The target is 30S ribosomal protein S6e, a component of the small ribosomal subunit, from an unclassified Diapherotrites archaeon. The site is a largely helical patch and the loops around it, and the binder is a 122-residue nanobody.

Target sequence, possibly a single domain: MIVNLANPKTKKTYNVKTEGLVFIGRKLGETVDLNVINLKGEGQITGGSTKTGSPMVPFVTGSIQKKVLLSKGLAFKSRFKGEKKRRTVFGNTINEKVEQVNMKIVKIDHSVNLDELFPQKKKEEKK

Starting nanobody: QVQLVESGGGLVQAGGSLRLSCAASGRTSSIAVTGWFRQAPGKERDIVAAIYFGDGSTYYADSVKGRFTISRDNAKNTVYLQMNSLKPEDTAVYYCNAAFISLRTGRVVASWGQGTQVTVSS

Predicted structure:
Amino acid sequence: MIVNLANPKTKKTYNVKTEGLVFIGRKLGETVDLNVINLKGEGQITGGSTKTGSPMVPFVTGSIQKKVLLSKGLAFKSRFKGEKKRRTVFGNTINEKVEQVNMKIVKIDHSVNLDELFPQKKKEEKK
Amino acid sequence: QVQLVESGGGLVQAGGSLRLSCAASGRTSSIAVTGWFRQAPGKERDIVAAIYFGDGSTYYADSVKGRFTISRDNAKNTVYLQMNSLKPEDTAVYYCNAAFISLRTGRVVASWGQGTQVTVSS
């Protein structure tokens, strides 16, 4: 499981690789203690996706994969007015099928140095 | 750093009960969450239940809600899965998994047990 941890104050995002169960049962929109990933802070779950690429959606309850008809949305661009497209989505509750979890930092202890813990490889101006 | 040994599997008739145990050894104080997975032949390994050591919150797969209960005995470093009202579809190898913080890296890593067979006959 990969946790994409965004700091809205610095506008930096950190890719935190985890093994195991650390967010099983947590829901979209939930604020969770980051101590389960060894960080002093809190993060809000903003999104996620399964290993097959199905996005998590807030309007499907539970840890279930479901095909839904969508007329408009972020993951769907209509080609004509009234077009609907069947999409495979995942419910609002994390289970083992979730590969990526997106979070924004709500609180972080000042002693935590995220840049040291999770070096940002994609920036070409790193030292 | 954390070793897990499952026990309590076996053959049981439908409607029966079993209790699985997951005994942890090593750096057990670093465990953040322990859970049970199961894998039937030809199927993927799916979550059954989990328990968080911090706040004691639990998770259950929909297929086992109301029938299975996860609990822990912190003094014995053991997590239990009480399985009641067993059905033939519960037949699988059950695996314990623990997520813990590595001393070497400070990151979350996992250990798996070897698995215990549960067979539910009709």
């Amino acid at each position: 499981m990969i946790v994409n941890l965004a700091n809205p104050k610095t506008k930096k995002t950190y890719n935190v690789k985890t093994e195991g169960l650390v967010f099983i049962g947590r829901k979209l929109g939930e604020t969770v203690d980051l101590n389960v990933i060894n960080l002093k802070g809190e993060g809000q779950i903003t999104g996620g996706s399964t290993k097959t690429g199905s996005p998590m959606v807030p309007f499907v309850t539970g840890s279930i994969q479901k095909k839904v008809l969508l007329s408009k949305g972020l993951a769907f661009k209509s080609r004509f007015k009234g077009e609907k497209k069947r999409r495979t989505v995942f419910g609002n509750t994390i289970n083992e099928k979730v590969e990526q979890v997106n979070m924004k930092i709500v609180k972080i202890d000042h002693s935590v140095n995220l840049d040291e813990l999770f070096p940002q490889k994609k920036k070409e101006e790193k030292k | 750093q954390v070793q897990l040994v499952e026990s309590g599997g076996g053959l049981v008739q439908a409607g029966g009960s079993l209790r699985l145990s997951c005994a942890a050894s090593g750096r057990t104080s670093s465990i953040a969450v322990t859970g049970w997975f199961r894998q039937a032949p030809g199927k993927e390994r799916d979550i059954v239940a989990a328990i968080y050591f911090g706040d004691g919150s639990t998770y259950y797969a929909d297929s086992v809600k109301g029938r299975f209960t996860i609990s822990r005995d912190n003094a014995k470093n053991t997590v239990y899965l009480q399985m009641n009202s067993l059905k033939p579809e519960d037949t699988a190898v059950y695996y314990c998994n623990a997520a813990f913080i590595s001393l070497r890296t400070g990151r979350v890593v996992a250990s798996w047990g070897q698995g215990t067979q549960v067979t539910v006959s009709s």

Residues are numbered sequentially along each chain, not by an antibody scheme, and belong to the nanobody unless marked as the target's. Nothing here has been made or tested: all structures and binding effects are predictions. Each design is built on and compared with the baseline, the best design so far.

## Design 1: V33H and G106S

What happens to binding if we introduce V33H and G106S? Predicted binding falls sharply, and no reliable pose emerges. In the baseline, V33 in CDR1 rests against target L21 and V22, while the backbone of G106 in CDR3 hydrogen-bonds to target N38. A larger, polar histidine may fit that hydrophobic spot poorly, but either substitution could be responsible.

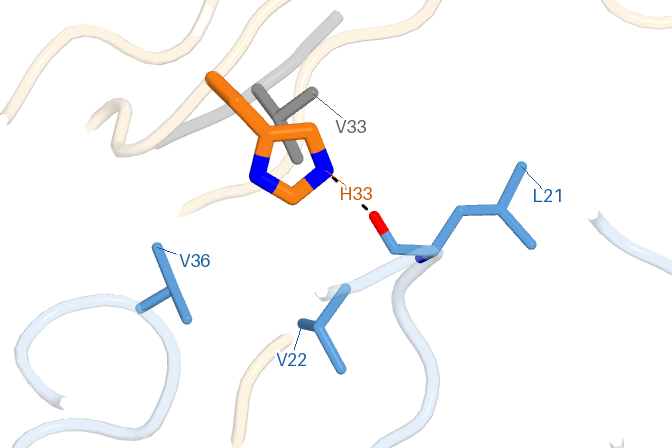
V33H near target L21, V22 and V36, with the old side chain gray, the new one orange and target residues blue. Here and below, any dashes link polar atoms that lie close in one sampled model; a bond that most other predictions lack is treated as absent in the text.

## Design 2: Y52L and Y59P

Is the variant with Y52L and Y59P worth pursuing? No, it is predicted to bind far worse, with no dependable pose. Both tyrosines lie in CDR2. Y52 hydrogen-bonds to the target backbone from L21 to I24, and Y59 covers target I24 and G25 and bonds to target S63. Neither new side chain can hydrogen-bond, and proline may also distort the backbone.

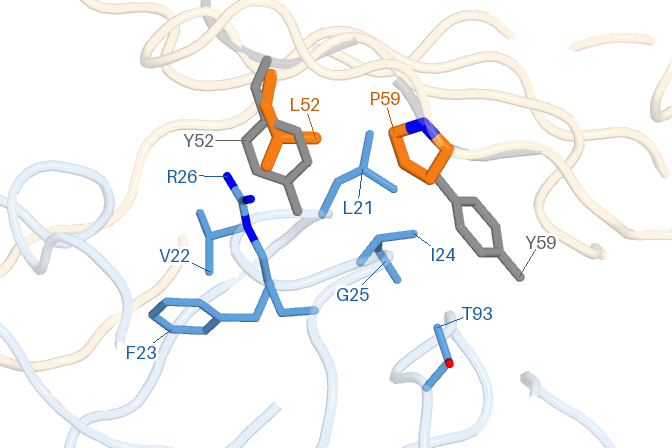
Y52L and Y59P overlaid on the baseline pose, beside target L21 through R26.

## Design 3: Y52F and Y59A

Is Y52F with Y59A better, worse or a tie? Much worse, by prediction, and the model cannot place the binder with confidence. Phenylalanine keeps the ring at 52 but lacks the hydroxyl that can bond to the target backbone. Alanine removes the ring that covers target I24 and G25. Either loss could matter.

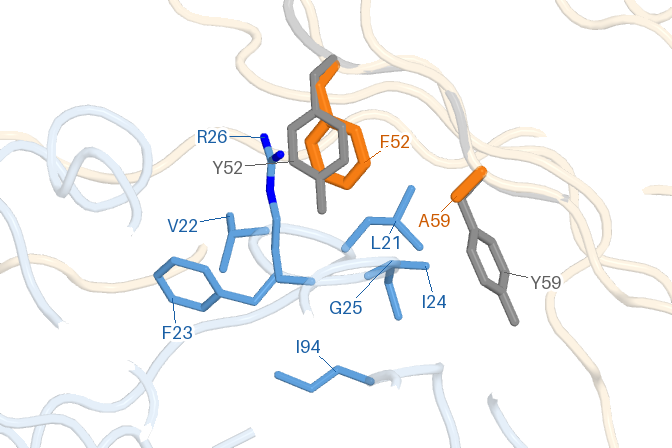
Y52F and Y59A overlaid on the baseline pose, beside target L21 through R26.

## Design 4: D55S

Does D55S improve or worsen binding? It improves predicted binding and becomes the baseline. D55 in CDR2 forms a salt bridge with target R26, whereas serine has no lasting contact. Elsewhere, A99 gains contact with target L21 and V108 with target E19, while Y52 loses some packing. These changes do not clearly explain the gain, but the salt bridge appears dispensable.

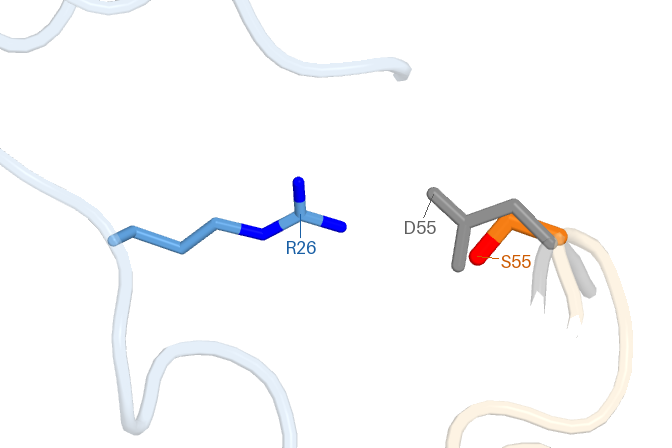
D55S beside target R26.

## Design 5: Y52L and R107Y

Suppose we introduce Y52L and R107Y: how does binding respond? It is predicted to drop steeply, and the nanobody docks differently. Y52's hydrogen bonds to the backbone of target V22 and I24 vanish, and leucine lands on target F59 and V68. R107 in CDR3 only grazes target L117 and F118, while its replacement meets target V57, P58 and F59. Losing the polar anchor at 52 may release the original pose, though the new tyrosine could also draw the binder away.

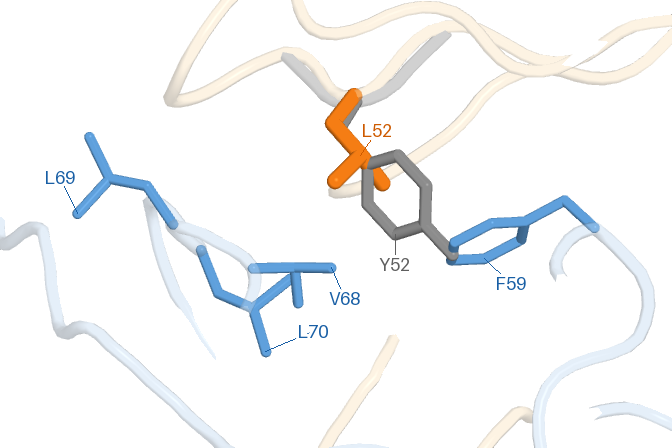
Y52L near target F59, V68, L69 and L70, with the baseline binder overlaid on the variant's pose.

## Design 6: Y52D and Y59R

Is Y52D with Y59R worth pursuing? Not for binding, which is predicted to stay about the same in a shifted pose. D52 gives up the backbone bonds for a salt bridge with target R26. R59 bonds to the backbone of target I24 but sits close to the like charge of target R26. Framework residues D46 and I47 lose their polar links to target K97 and E96, respectively. Gains and losses plausibly cancel, and the baseline stands.

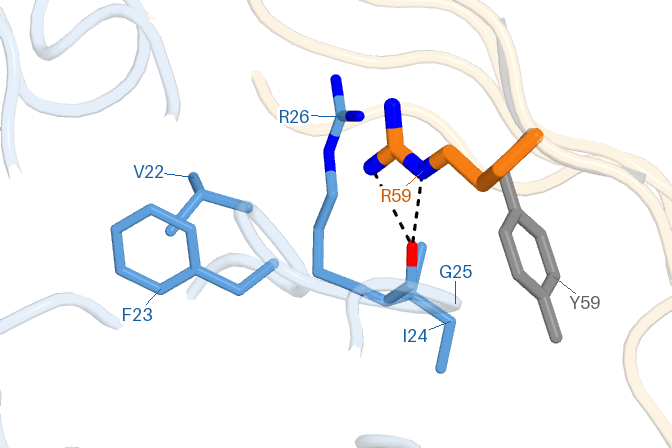
Y59R near target I24, G25 and R26, with the baseline binder overlaid on the variant's pose.

## Design 7: G35P and A110I

How does G35P with A110I rate: better, worse or a tie? Far worse in the prediction, which finds no convincing pose. G35 in CDR1 only brushes target L21, and A110 in CDR3 sits against target E19. Proline could disturb the nanobody's fold, or isoleucine could crowd the glutamate; the pair cannot tell us which.

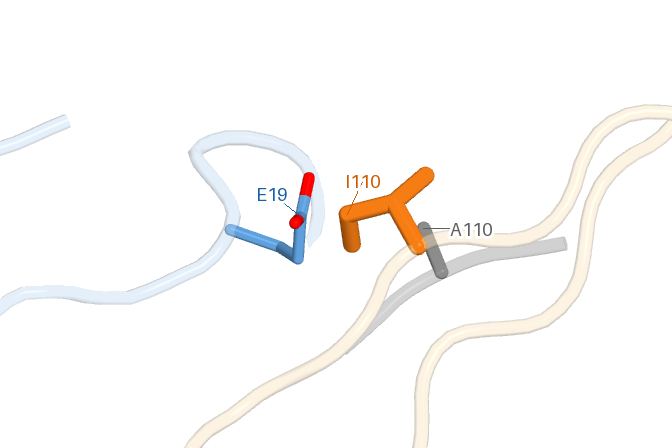
A110I overlaid on the baseline pose, beside target E19.

## Design 8: Y52R and L103P

Do Y52R and L103P help or hurt binding? They help, in the model, and both join the baseline. Arginine keeps tyrosine's hydrogen bonds to the backbone of target V22 and I24, and lies along target R26 despite their shared charge. Its long side chain and hydrogen-bond donors seem well suited to reaching backbone carbonyls. Position 103 in CDR3 has no persistent contact before or after, but proline might stiffen the loop, so the credit cannot be assigned.

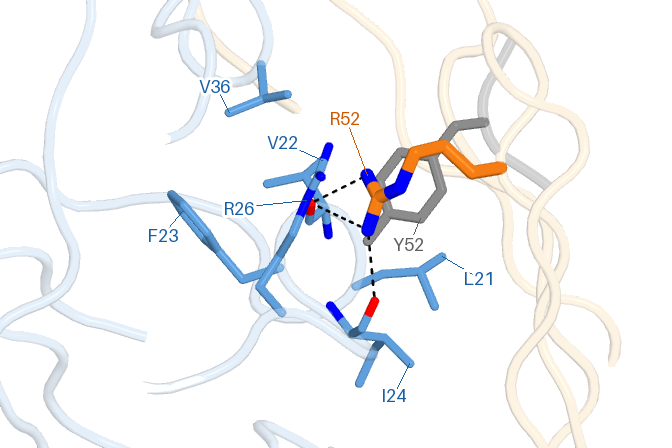
Y52R beside target V22, I24 and R26.

## Design 9: A99D and V109R

What do A99D and V109R, both in CDR3, do to binding? Predicted binding stays about level. A99 touches target L21; aspartate adds hydrogen bonds to the backbone of target L21 and V22 but approaches the negative charge of target E19. Repulsion and the cost of burying a charge may offset those bonds. Position 109 only skims target E19 as either residue, and neither substitution is kept.

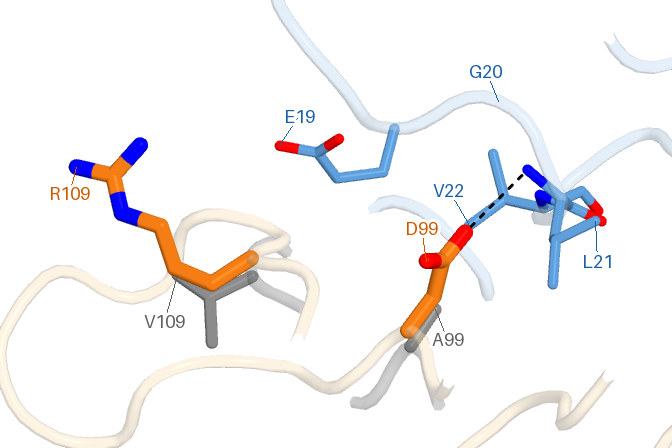
A99D and V109R near target E19, G20, L21 and V22.

## Design 10: V109I

Is V109I worth pursuing? Not for binding: the prediction is essentially unchanged, and valine stays. Both side chains make only glancing contact with target E19, so the extra carbon probably has little to grip.

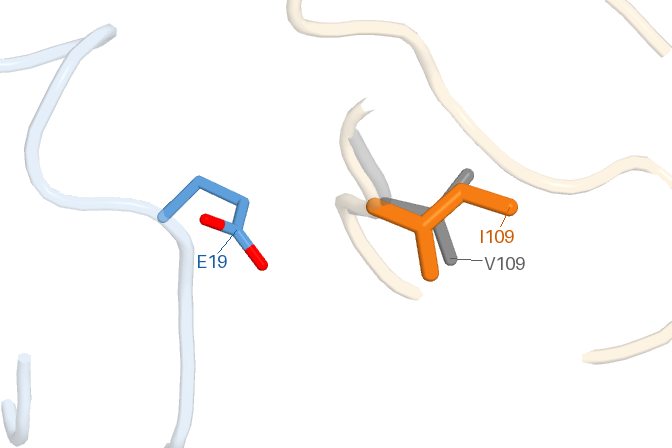
V109I beside target E19.

## Design 11: A50L and V109Y

Better, worse or a tie for A50L with V109Y? Worse, according to the model. A50 in CDR2 lightly touches target L21 and I24, and leucine presses more fully against the latter. Y109 remains marginal to target E19. Since position 109 has tolerated other residues, crowding at 50 is the likelier cause, though this is not tested alone.

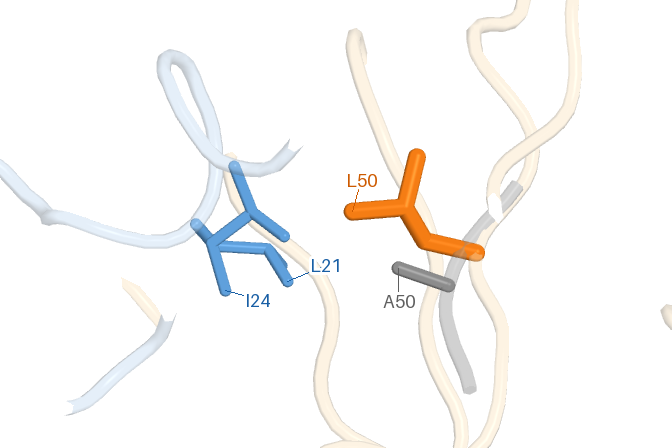
A50L beside target L21 and I24.

## Design 12: Y59N

Does Y59N strengthen or weaken binding? It greatly weakens predicted binding and leaves the pose uncertain. The baseline's Y59 spreads over target I24, G25 and N95 and hydrogen-bonds to target S63. Asparagine is polar but probably too short to do the same. This single substitution suggests that reach matters here, consistent with the poor designs carrying alanine or proline and the tie carrying arginine.

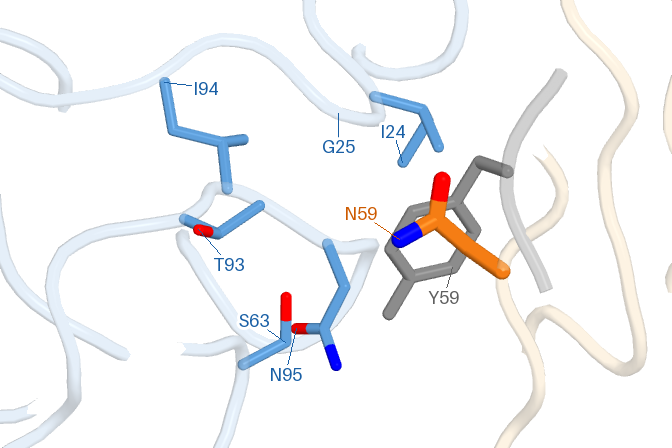
Y59N among target I24, G25, S63 and N95.

## Design 13: A32L and T34V

If we introduce A32L and T34V in CDR1, what happens to binding? Predicted binding rises, and both are carried forward. A32 has no stable contact, but leucine reaches target V22, extending the hydrophobic interface. Position 34 just brushes target L21 as either threonine or valine. The new leucine contact is the visible explanation, although valine may help by supporting the fold.

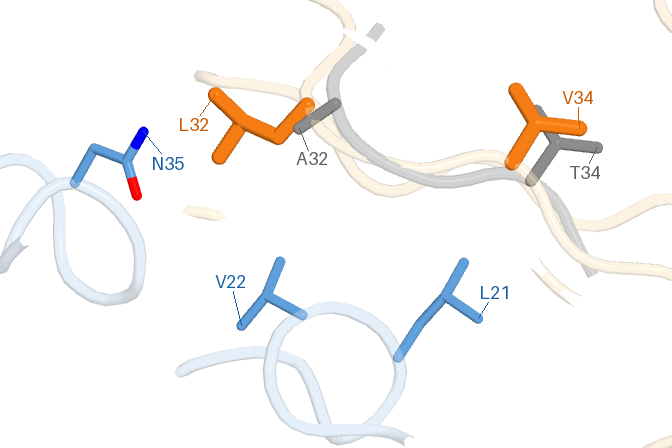
A32L and T34V near target L21, V22 and N35.

## Design 14: R107K and V108H

Is R107K with V108H worth pursuing? No, its predicted binding is much worse. Position 107 goes from no regular contact to a slight touch on target N38. V108 nestles against target E19 and I37; histidine keeps those neighbors and adds hydrogen bonds to target T18 and the backbone of target N35 and V36. Meanwhile, L32 loses target V22. Burying a bulkier polar ring may cost more than its bonds repay, but the contacts alone do not explain so large a drop.

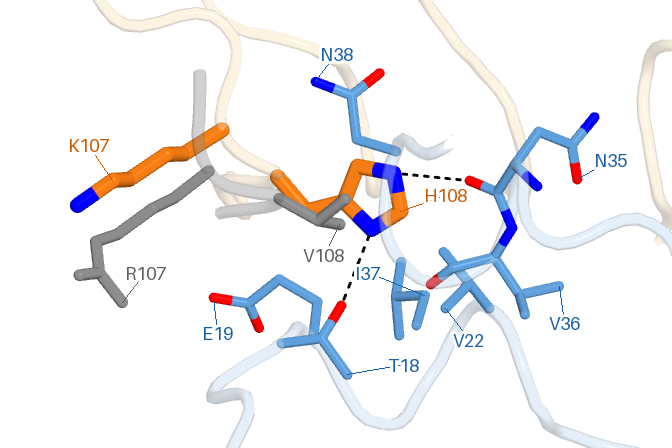
V108H and R107K near target T18, E19, V22 and N35 through N38.

## Design 15: N97F and G106A

Would you call N97F with G106A better, worse or a tie? A predicted tie, so the baseline holds. In CDR3, phenylalanine meets target L21 as asparagine does, while V33 and A99 lose contact with that leucine, suggesting that packing is merely redistributed. A106 retains the hydrogen bond to target N38, which uses the binder's backbone and evidently does not require glycine.

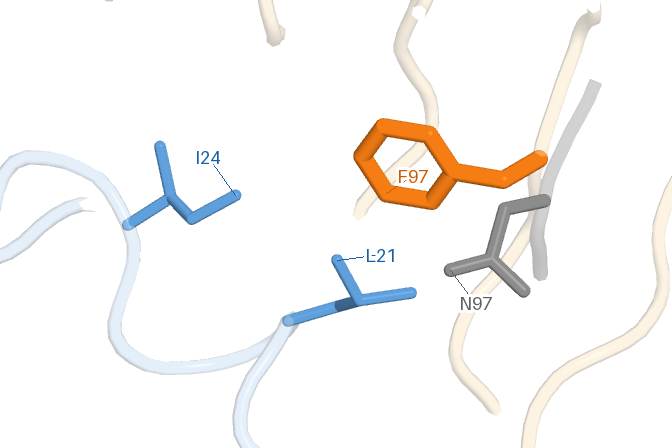
N97F beside target L21 and I24.

## Design 16: V33W

Does V33W improve or worsen binding? It worsens predicted binding severely, with no trustworthy pose. Valine fits against target L21 and V22, and tryptophan, though also hydrophobic, is probably too large for the space. Bulk may likewise explain the result for the earlier design carrying V33H.

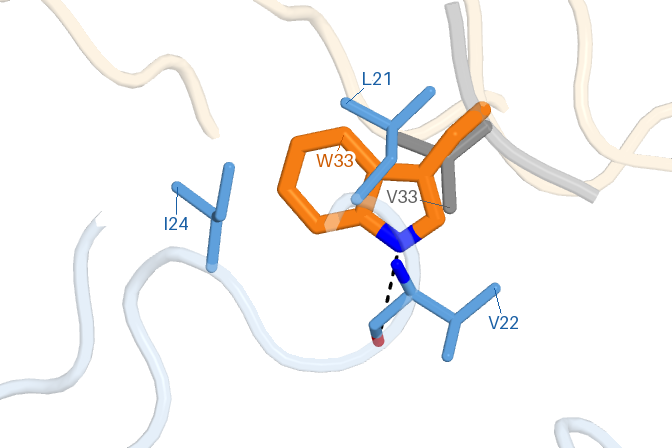
V33W near target L21, V22 and I24.

## Design 17: I101S

What happens to binding with I101S? It is predicted to stay roughly where it is, and the substitution is not kept. I101 in CDR3 leans on target N38, while serine hydrogen-bonds to it. This polar target residue seems to accept either interaction about equally.

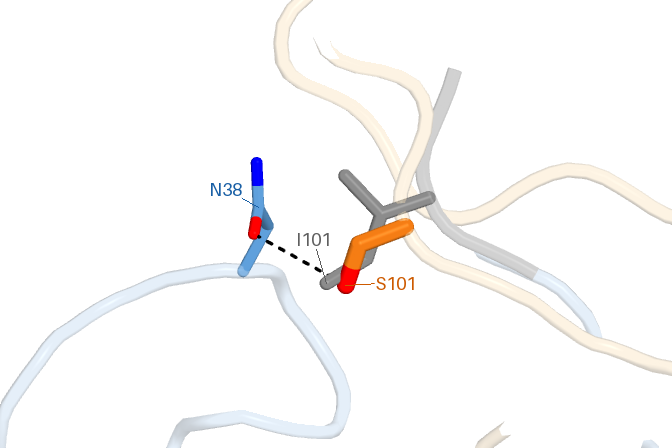
I101S beside target N38.

## What the predictions favor

The best nanobody is design 13, which carries A32L, T34V, Y52R, D55S and L103P. It is predicted to bind far better than the start, with a confidently modelled interface.

Its sequence: QVQLVESGGGLVQAGGSLRLSCAASGRTSSILVVGWFRQAPGKERDIVAAIRFGSGSTYYADSVKGRFTISRDNAKNTVYLQMNSLKPEDTAVYYCNAAFISPRTGRVVASWGQGTQVTVSS

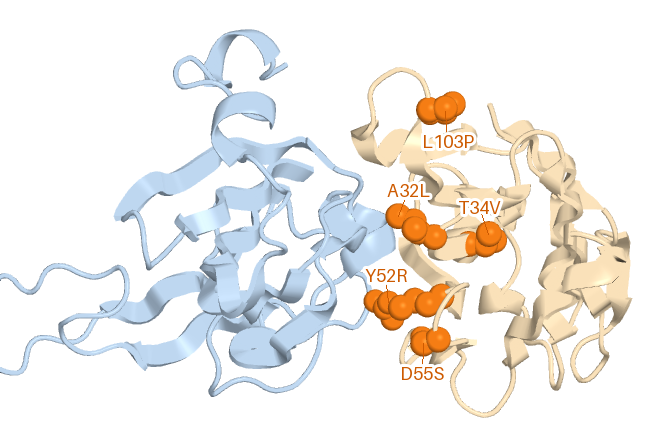
The final complex, with the target pale blue, the binder pale orange and side chains that differ from the start as orange spheres.

The predictions favor closely fitted hydrophobic cover over target L21 and V22, with a compact valine at 33 and leucine at 32, supported by F37, N97 and A99. Along target I24 through R26, they favor a long hydrogen-bond donor at 52 and tyrosine at 59. Serine is preferred to aspartate at 55, despite the lost salt bridge.

In CDR3, the favored design keeps V108 against target E19 and I37, A110 against target E19, and a backbone bond from 106 to target N38. Positions 101 and 109 look tolerant. The framework also contributes, with I47 bonding to target E96, and E44 and D46 pairing with target K97, though no substitution tests these.

The clearest things to avoid are bulk at 33 and a short side chain at 59. Paired substitutions also caution against a purely hydrophobic residue at 52, leucine at 50, histidine at 108, and G35P with A110I. Throughout, extra contacts are no guarantee of better predicted binding.